# Design review: an antibody Fv against an XRE family regulator

The target is an XRE family transcriptional regulator from Alphaproteobacteria.

Target sequence: MILRERIAKNLRRLRHATGLSQEELADRADVNRNYVGMLEREEHAATIDMLEKLAAVLEVDPIEFFRKDD

Starting Fv, numbered sequentially along each chain: VH: EVQLVESGGGLVQPGGSLRLSCAASGFTFSKHFMNWVRQAPGKGLEWVGEIKSKTIDYTTHYAESVKGRFTISRDDSKNSLYLQMNSLKTEDTAVYYCARDFGVDVDSEDDDLDKGPWGQGTTVTVSS VL: DIVMTQTPLSLSVTPGQPASISCKSSQSLVDGHGFIGLNWVLQKPGQSPQRLIYEVSYRLSGVPDRFSGSGSGTDFTLKISRVEAEDVGVYYCMQDRDGVTFGQGTKLEIK

A model of the two together, with the target as the first chain:
Amino acid sequence: MILRERIAKNLRRLRHATGLSQEELADRADVNRNYVGMLEREEHAATIDMLEKLAAVLEVDPIEFFRKDD
Amino acid sequence: EVQLVESGGGLVQPGGSLRLSCAASGFTFSKHFMNWVRQAPGKGLEWVGEIKSKTIDYTTHYAESVKGRFTISRDDSKNSLYLQMNSLKTEDTAVYYCARDFGVDVDSEDDDLDKGPWGQGTTVTVSS
Amino acid sequence: DIVMTQTPLSLSVTPGQPASISCKSSQSLVDGHGFIGLNWVLQKPGQSPQRLIYEVSYRLSGVPDRFSGSGSGTDFTLKISRVEAEDVGVYYCMQDRDGVTFGQGTKLEIK
Repeated sequence: MILRERIAKNLRRLRHATGLSQEELADRADVNRNYVGMLEREEHAATIDMLEKLAAVLEVDPIEFFRKDD
Repeated sequence: EVQLVESGGGLVQPGGSLRLSCAASGFTFSKHFMNWVRQAPGKGLEWVGEIKSKTIDYTTHYAESVKGRFTISRDDSKNSLYLQMNSLKTEDTAVYYCARDFGVDVDSEDDDLDKGPWGQGTTVTVSS
Repeated sequence: DIVMTQTPLSLSVTPGQPASISCKSSQSLVDGHGFIGLNWVLQKPGQSPQRLIYEVSYRLSGVPDRFSGSGSGTDFTLKISRVEAEDVGVYYCMQDRDGVTFGQGTKLEIK
């Protein structure tokens, strides 16, 4: 799945830039403790609403999850 | 290797107090949420509560059975987790385990995902 | 608290035969994003508990593929396709949707 892989890669990069663990990011986004980890492992499909919640916590534009070059 | 070692258990009368400790090693303690779980003699597992990381303001959550009587705290500089138990009841008699994260962390290598042996536990007996 | 109910509470299985454990929750474990906070934990004799499965069906690393989880909403099942001697112990379902609660446990024995 091209978008799952791209979202996973960008989510990991953006989360690492904040220093948050997967559970810490999930907690701040008010989602299940495994949600971020499953996205980064390509085990779950993110909803548009979820990507907006994660982007808000990470303080980035949601378009960053779809960035190609990394 | 991840290790969690509980201590501080003992015999206490109903209405008494006791403080349990858990010493952690083999991982970056400060990045993980920590839990207390107990097991009464001959019974199943019961979650007691959770304390989150400093990044999440050390927020705590408790099972209803202990809320208001138990307090979880941690000292990241000592890699230590604590459980302060007050107003103890006979039904609090159990082996108490500390446990790391219930979430599955992708940053861990495969060999970290299924580990998190809880310690051997420490026994609390509340009896007259 | 969400109550987790397991059946059976005890199970005796001939080696090589399948085993099945049911878990029912008092409330739906599905959140607003489709995530299902249902896990399976094993406590082998004389050992601390260990996680086997998260999010209904995802095995942790090192867990044999003869273990499989399924279910939805409030009804969940753990299956072992062929029970082996090292599978003995007490199996718990565990919800993490709202706090954490365990089922009563199912003791698996070899007969």

All structures and binding effects here are computed, not measured, and may be mistaken.

## Heavy-chain CDR3 near target E23 and R33

Step 1 changes D to Y at heavy-chain position 101. Carrying this mutation, the binder forms a stronger predicted interaction with the target than the starting design does. The aspartate lies against target E23, acid beside acid, whereas tyrosine rests on target R33. Relief of that repulsion may contribute, though neighboring contacts also shift. This variant becomes the working design.

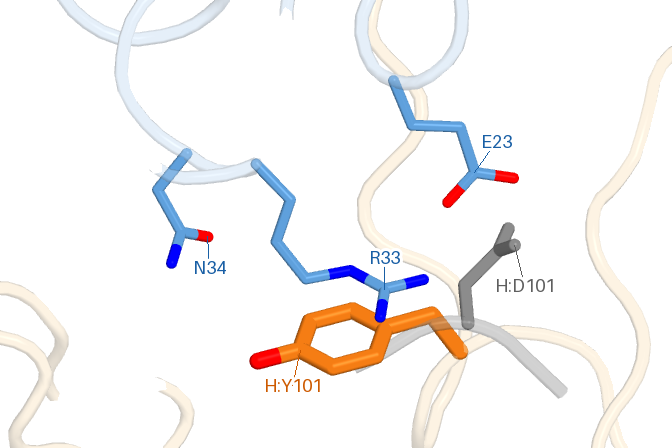
D to Y at heavy-chain position 101, with the old side chain gray, the new one orange, and target E23, R33 and N34 blue. In every panel, a dashed line is a polar contact in that particular model; only those that persist from model to model count as bonds in the text.

## The light-chain aromatics

Once step 2 changes H to Y at light-chain position 33, the modelled interaction is about preserved. Tyrosine in this CDR1 site keeps histidine's packing on target M50 and K53 and its hydrogen bond to K53. It also reaches target V31, without evident benefit, so histidine stays.

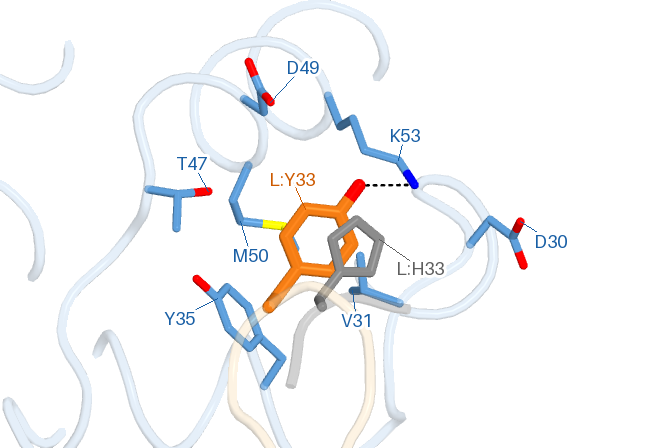
H to Y at light-chain position 33, near target V31, M50 and K53.

Introduced into the working design in step 3, Y to F at light-chain positions 54 and 58 produces essentially no net change in predicted binding. Both rings, one in the framework and one in CDR2, still cover target M38. Their hydrogen bonds to target R41 and E43 vanish with the hydroxyls, suggesting that the rings matter more. Both tyrosines are retained.

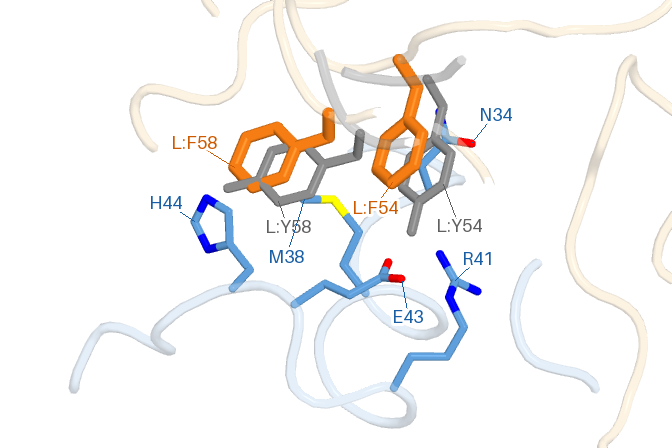
Y to F at light-chain positions 54 and 58, around target M38, R41 and E43.

## Light-chain CDR1 and the heavy-chain loops

Step 4 combines Y to D at heavy-chain position 101, D to E at heavy-chain 111, F to M at light-chain 35 and G to S at light-chain 37. Applied to the working design, the set is predicted to be roughly binding-neutral. Heavy-chain D101 again sits beside target E23, and position 111 stays off the target. Light-chain M35 adds target H44 to its packing, while S37 hydrogen-bonds to target N32. Gains and losses may cancel, and the set is not kept.

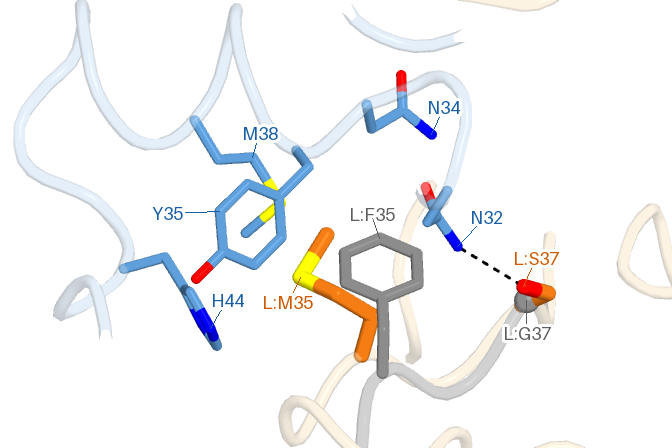
F to M at light-chain position 35 and G to S at 37, with target N32, M38 and H44.

Step 5 makes E to R at heavy-chain position 50, S to F at heavy-chain 53, D to Y at light-chain 31 and F to Y at light-chain 35. Carrying these, the binder forms a far weaker predicted interaction than the working design. The heavy-chain mutations remove a salt bridge to target R33 and a hydrogen bond to target E24, respectively. New contacts from both light-chain tyrosines to target N32 apparently cannot compensate. An arginine near target R33 is a plausible liability, but it is not tested alone.

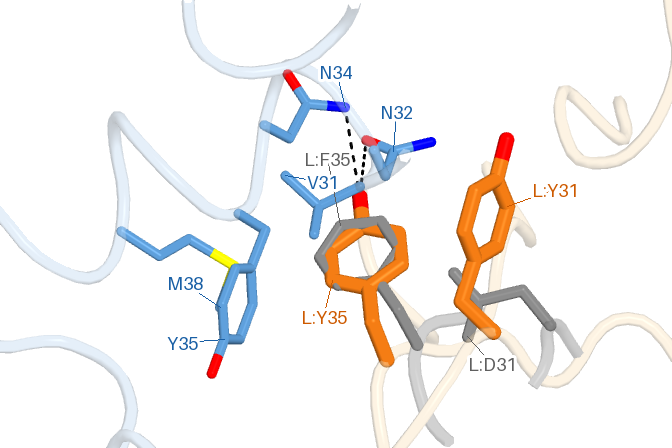
F to Y at light-chain position 35 and D to Y at 31, near target N32, N34 and Y35.

Step 6 changes K to E at heavy-chain position 31, T to A at heavy-chain 55, V to S at heavy-chain 106 and F to M at light-chain 35. Once these are made, the computed interaction is strengthened. Heavy-chain A55 leaves target L20 for E24 and makes a backbone hydrogen bond to target R28. Light-chain M35 keeps phenylalanine's partners and, perhaps through its flexibility, also reaches target H44. Heavy-chain E31 gives up hydrogen bonds to target G19 and S21, and heavy-chain S106 makes no lasting contact. No single mutation can take the credit, and all four enter the working design.

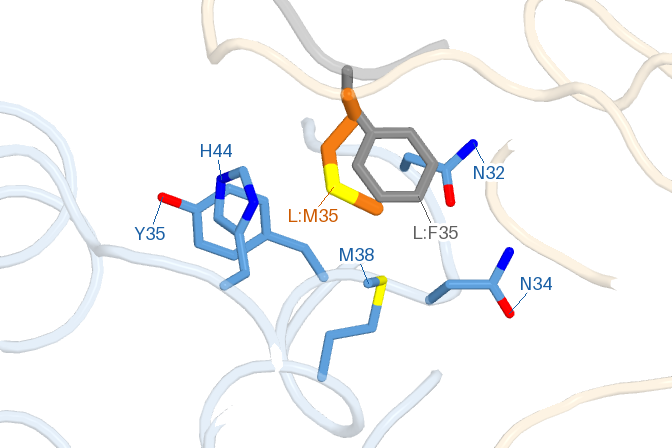
F to M at light-chain position 35, among target N32, N34, Y35, M38 and H44.

## Heavy-chain position 101 and its surroundings

Introduced in step 7, Y to G at heavy-chain position 101 produces no appreciable change in predicted binding. The ring's contact with target R33 goes, but heavy-chain F102 takes it over, and the backbone of heavy-chain G103 and V104 bonds to target E23 and N34. The loop seems to compensate by rearranging. The working design keeps tyrosine.

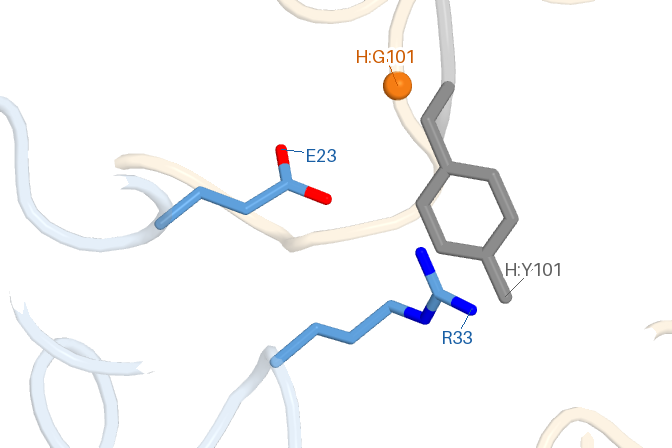
Y to G at heavy-chain position 101, with target E23 and R33.

Step 8 brings Y to D at heavy-chain position 101, V to T at heavy-chain 104, H to D at light-chain 33 and M to F at light-chain 35. Applied together, they are predicted to disfavor binding. Heavy-chain T104 gains hydrogen bonds to target N34 and R41, and light-chain F35 keeps methionine's partners. However, an acid returns beside target E23, and light-chain D33 trades a bond to target H44 for one to N32. Either could contribute to the loss.

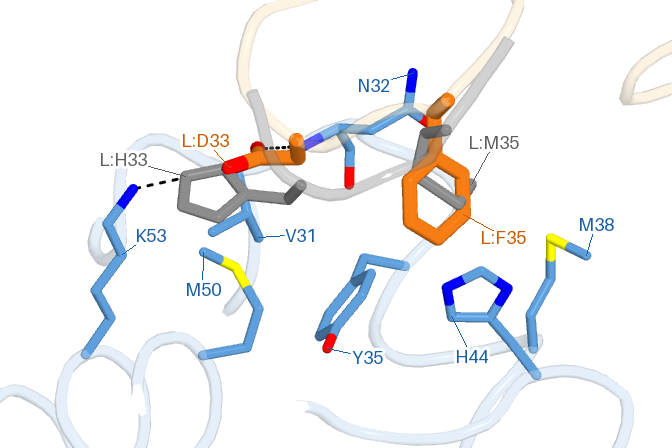
M to F at light-chain position 35 and H to D at 33, near target N32, H44 and M50.

Carrying Y to A at heavy-chain position 101, the step 9 binder forms a weaker modelled interaction than the working design. Alanine loses target R33 and only grazes E23. The loop gains backbone hydrogen bonds, as with glycine, but heavy-chain F102 does not move onto target R33, and heavy-chain L113 leaves target R41. That unreplaced packing may explain the difference.

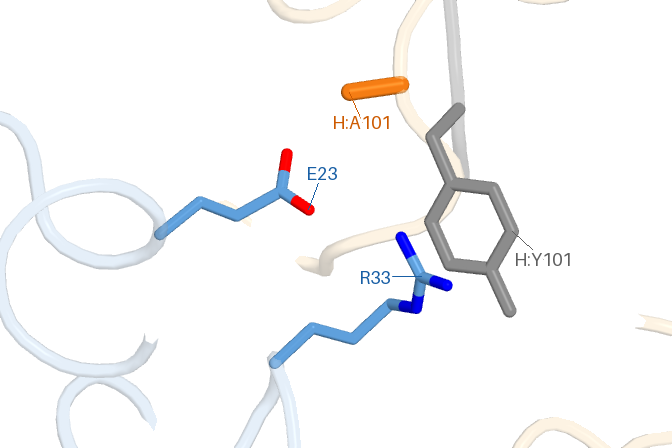
Y to A at heavy-chain position 101, with target E23 and R33.

Once step 10 changes Y to W at heavy-chain position 101, the predicted interaction is undermined. Tryptophan loses tyrosine's hold on target R33 and finds no stable partner. The larger ring probably fits poorly, so aromatic character alone seems insufficient.

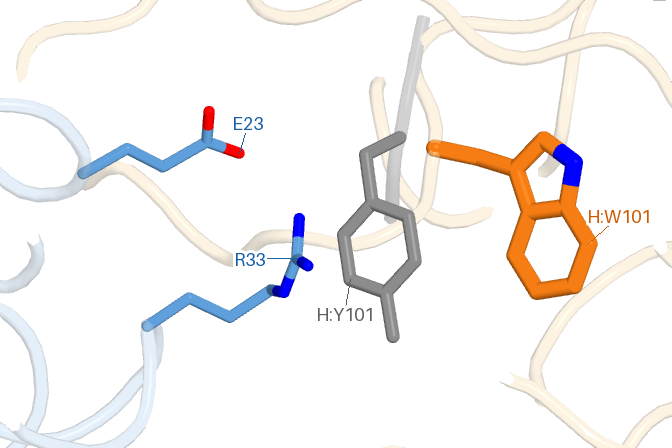
Y to W at heavy-chain position 101, with target E23 and R33.

## The loops around target N32, N34 and M38

Introduced in step 11, G to K at heavy-chain position 103 and D to S at light-chain position 96 produce a loss in predicted binding. The lysine only brushes target E23 and forms no salt bridge. In light-chain CDR3, serine loses aspartate's hydrogen bonds to target N32 and N34, a likely cost, though the two mutations are not separated.

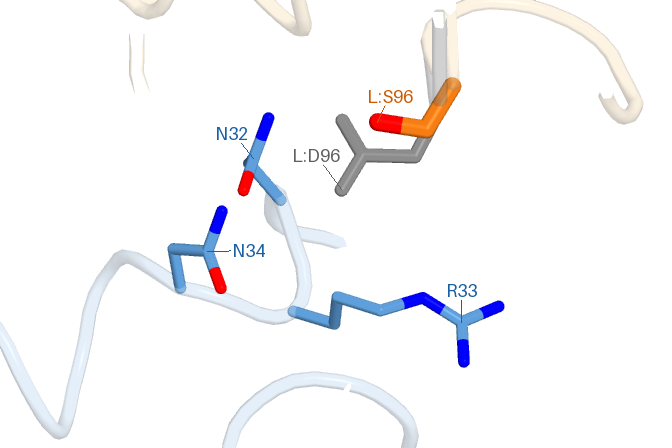
D to S at light-chain position 96, near target N32, R33 and N34.

Applied in step 12, F to P at heavy-chain position 102 and H to S at light-chain position 33 are expected to disfavor binding. Serine still touches target M50 but loses target V31 and the backbone bond to H44. Neither residue at heavy-chain 102 holds the target here, so any effect of proline is presumably through loop shape.

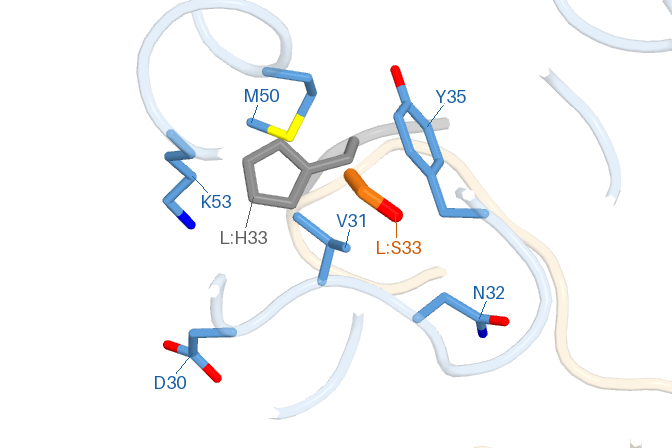
H to S at light-chain position 33, near target V31, Y35 and M50.

Carrying Y to N at light-chain position 58 and D to T at light-chain 96, the step 13 binder has a weaker computed interaction than the working design. Asparagine scarcely reaches target M38 and E43, which tyrosine covers. Threonine, like serine, fails to keep the bonds to target N32 and N34. Both losses may matter.

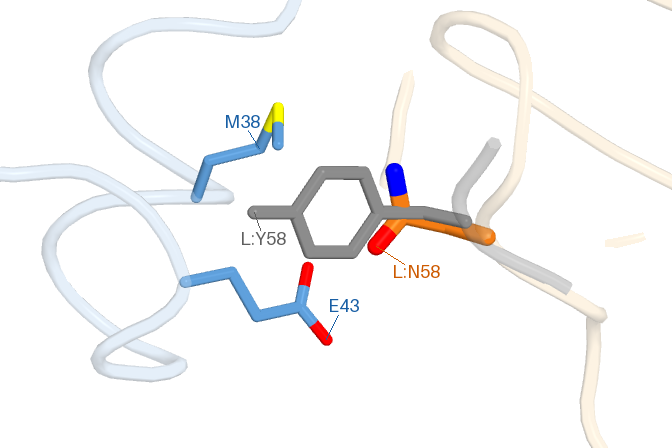
Y to N at light-chain position 58, with target M38 and E43.

Once step 14 changes G to Y at light-chain position 37 and Y to Q at light-chain 58, the modelled interaction is weakened. The new tyrosine leans on target N32, but glutamine loses target M38 and the hydrogen bond to the E43 backbone. This again suggests a role for the ring at light-chain 58, although bulk at 37 could also hurt.

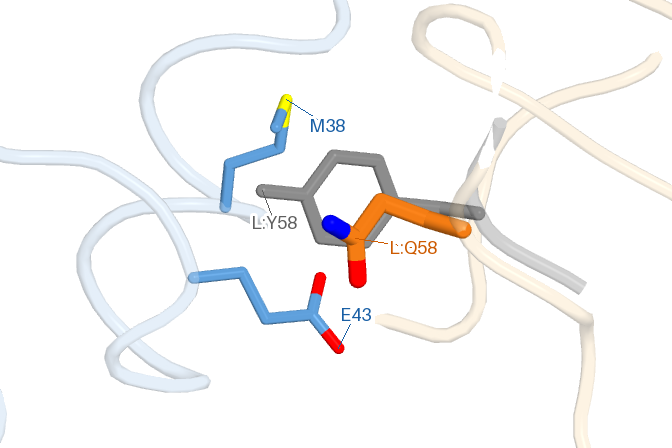
Y to Q at light-chain position 58, with target M38 and E43.

## Contacts with target D27 and R41

Step 15 makes K to E at heavy-chain position 52, F to T at heavy-chain 102, Y to Q at light-chain 54 and Y to V at light-chain 58. Introduced together, they produce a large loss in predicted binding. Heavy-chain E52 replaces a salt bridge to target D27 with like-charge proximity, though it pairs with target R33, and heavy-chain T102 meets target E23. Both light-chain replacements still touch target M38 but lose their hydrogen bonds to E43. Charge reversal and the removal of two rings plausibly add up.

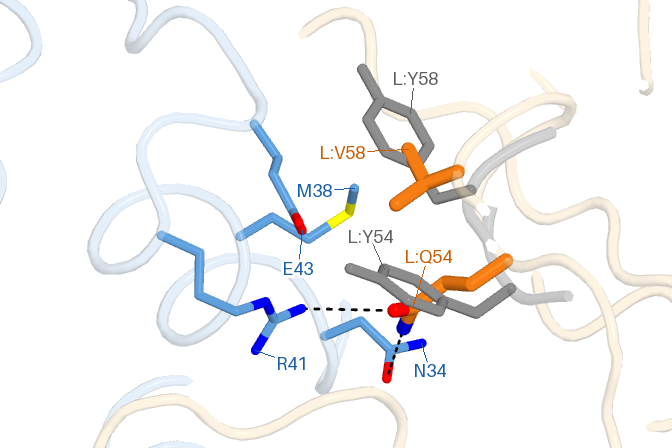
Y to Q at light-chain position 54 and Y to V at 58, around target M38, R41 and E43.

Applied alone in step 16, L to E at heavy-chain position 113 is predicted to disfavor binding. This CDR3 leucine lies against target R41, whereas glutamate makes no lasting contact despite its complementary charge. The site seems to reward nonpolar packing along the arginine side chain.

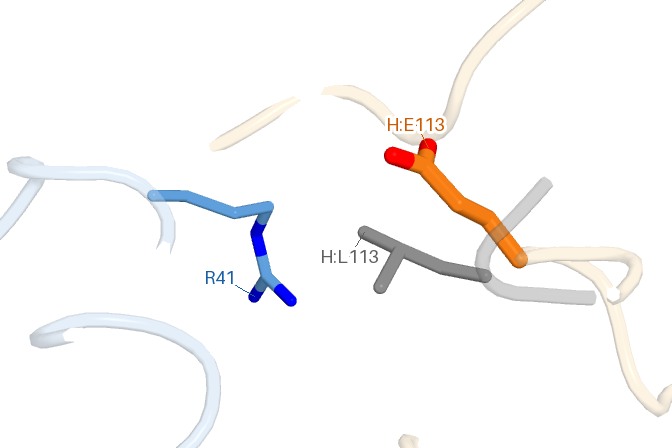
L to E at heavy-chain position 113, with target R41.

## The loops facing target E23, N32 and R33

Carrying Y to E at heavy-chain position 101 and D to N at heavy-chain 105, the step 17 binder roughly matches the working design in predicted binding. Glutamate sits against the like-charged target E23, and asparagine makes only glancing contacts. Heavy-chain E50 loses its salt bridge to target R33, but the loop gains the same contacts as in step 7. Those gains, or the removal of a nearby acid, may offset the repulsion. Neither mutation is kept.

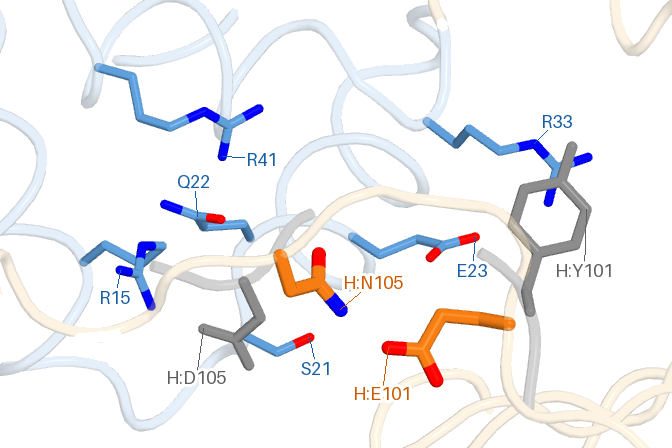
Y to E at heavy-chain position 101 and D to N at 105, near target Q22, E23, R33 and R41.

Once step 18 changes Y to G at heavy-chain position 101 and G to S at light-chain position 37, the predicted interaction is strengthened. The ring leaves target R33, and the heavy-chain CDR3 backbone bonds to target E23, N34 and R41. Light-chain S37 hydrogen-bonds to target N32, which glycine only grazes. Since the heavy-chain mutation alone is neutral in step 7, the serine probably supplies the gain, at least in this pairing. Both are kept.

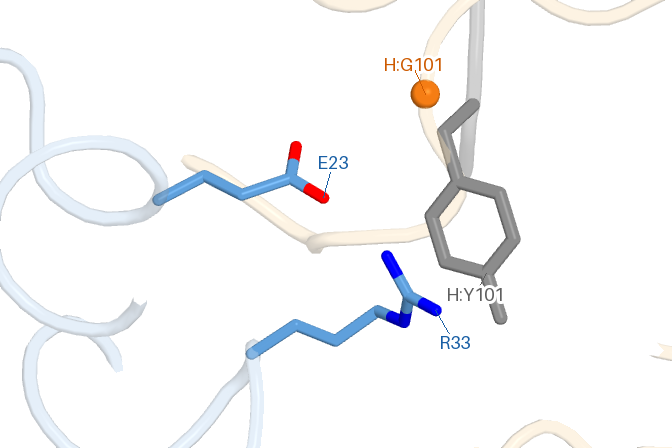
Y to G at heavy-chain position 101, with target E23 and R33.

## The whole interface

The step 18 design is the best overall, with far better predicted binding than the start. It differs by heavy-chain E31, A55, G101 and S106, and light-chain M35 and S37.

Final sequence: VH: EVQLVESGGGLVQPGGSLRLSCAASGFTFSEHFMNWVRQAPGKGLEWVGEIKSKAIDYTTHYAESVKGRFTISRDDSKNSLYLQMNSLKTEDTAVYYCARGFGVDSDSEDDDLDKGPWGQGTTVTVSS VL: DIVMTQTPLSLSVTPGQPASISCKSSQSLVDGHGMISLNWVLQKPGQSPQRLIYEVSYRLSGVPDRFSGSGSGTDFTLKISRVEAEDVGVYYCMQDRDGVTFGQGTKLEIK

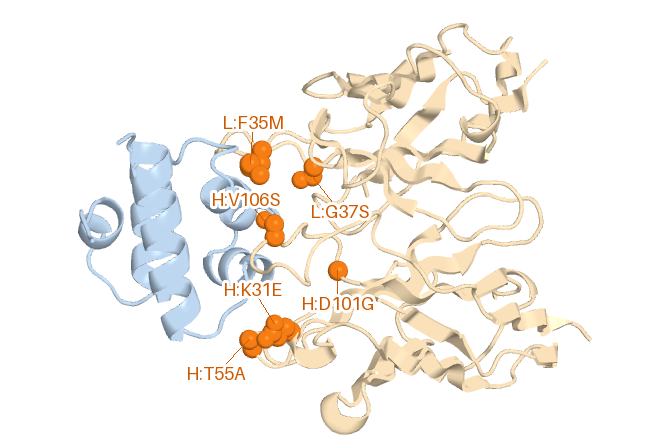
The final complex, with the target pale blue, the binder pale orange and side chains that differ from the start as orange spheres.

Against the target's acidic E23, E24 and D27, the predictions favor a positive charge at heavy-chain 52, a small hydrogen-bonding residue at 53, and packing from heavy-chain F33, A55 and I56. Heavy-chain 101 works as a tyrosine on target R33 or as a glycine that lets the loop backbone engage. A nonpolar residue suits heavy-chain 113.

On the light-chain side, the favored designs have histidine or tyrosine at 33, methionine at 35, serine at 37 for target N32, rings at 54 and 58 over target M38, and aspartate at 96 beside target R33. Several of these preferences rest on combined mutations.

The predictions argue against alanine, tryptophan or an uncompensated acid at heavy-chain 101, and against glutamate at heavy-chain 113. Less directly, they discourage charge reversals at heavy-chain 50 and 52, and small polar replacements at light-chain 33, 58 and 96.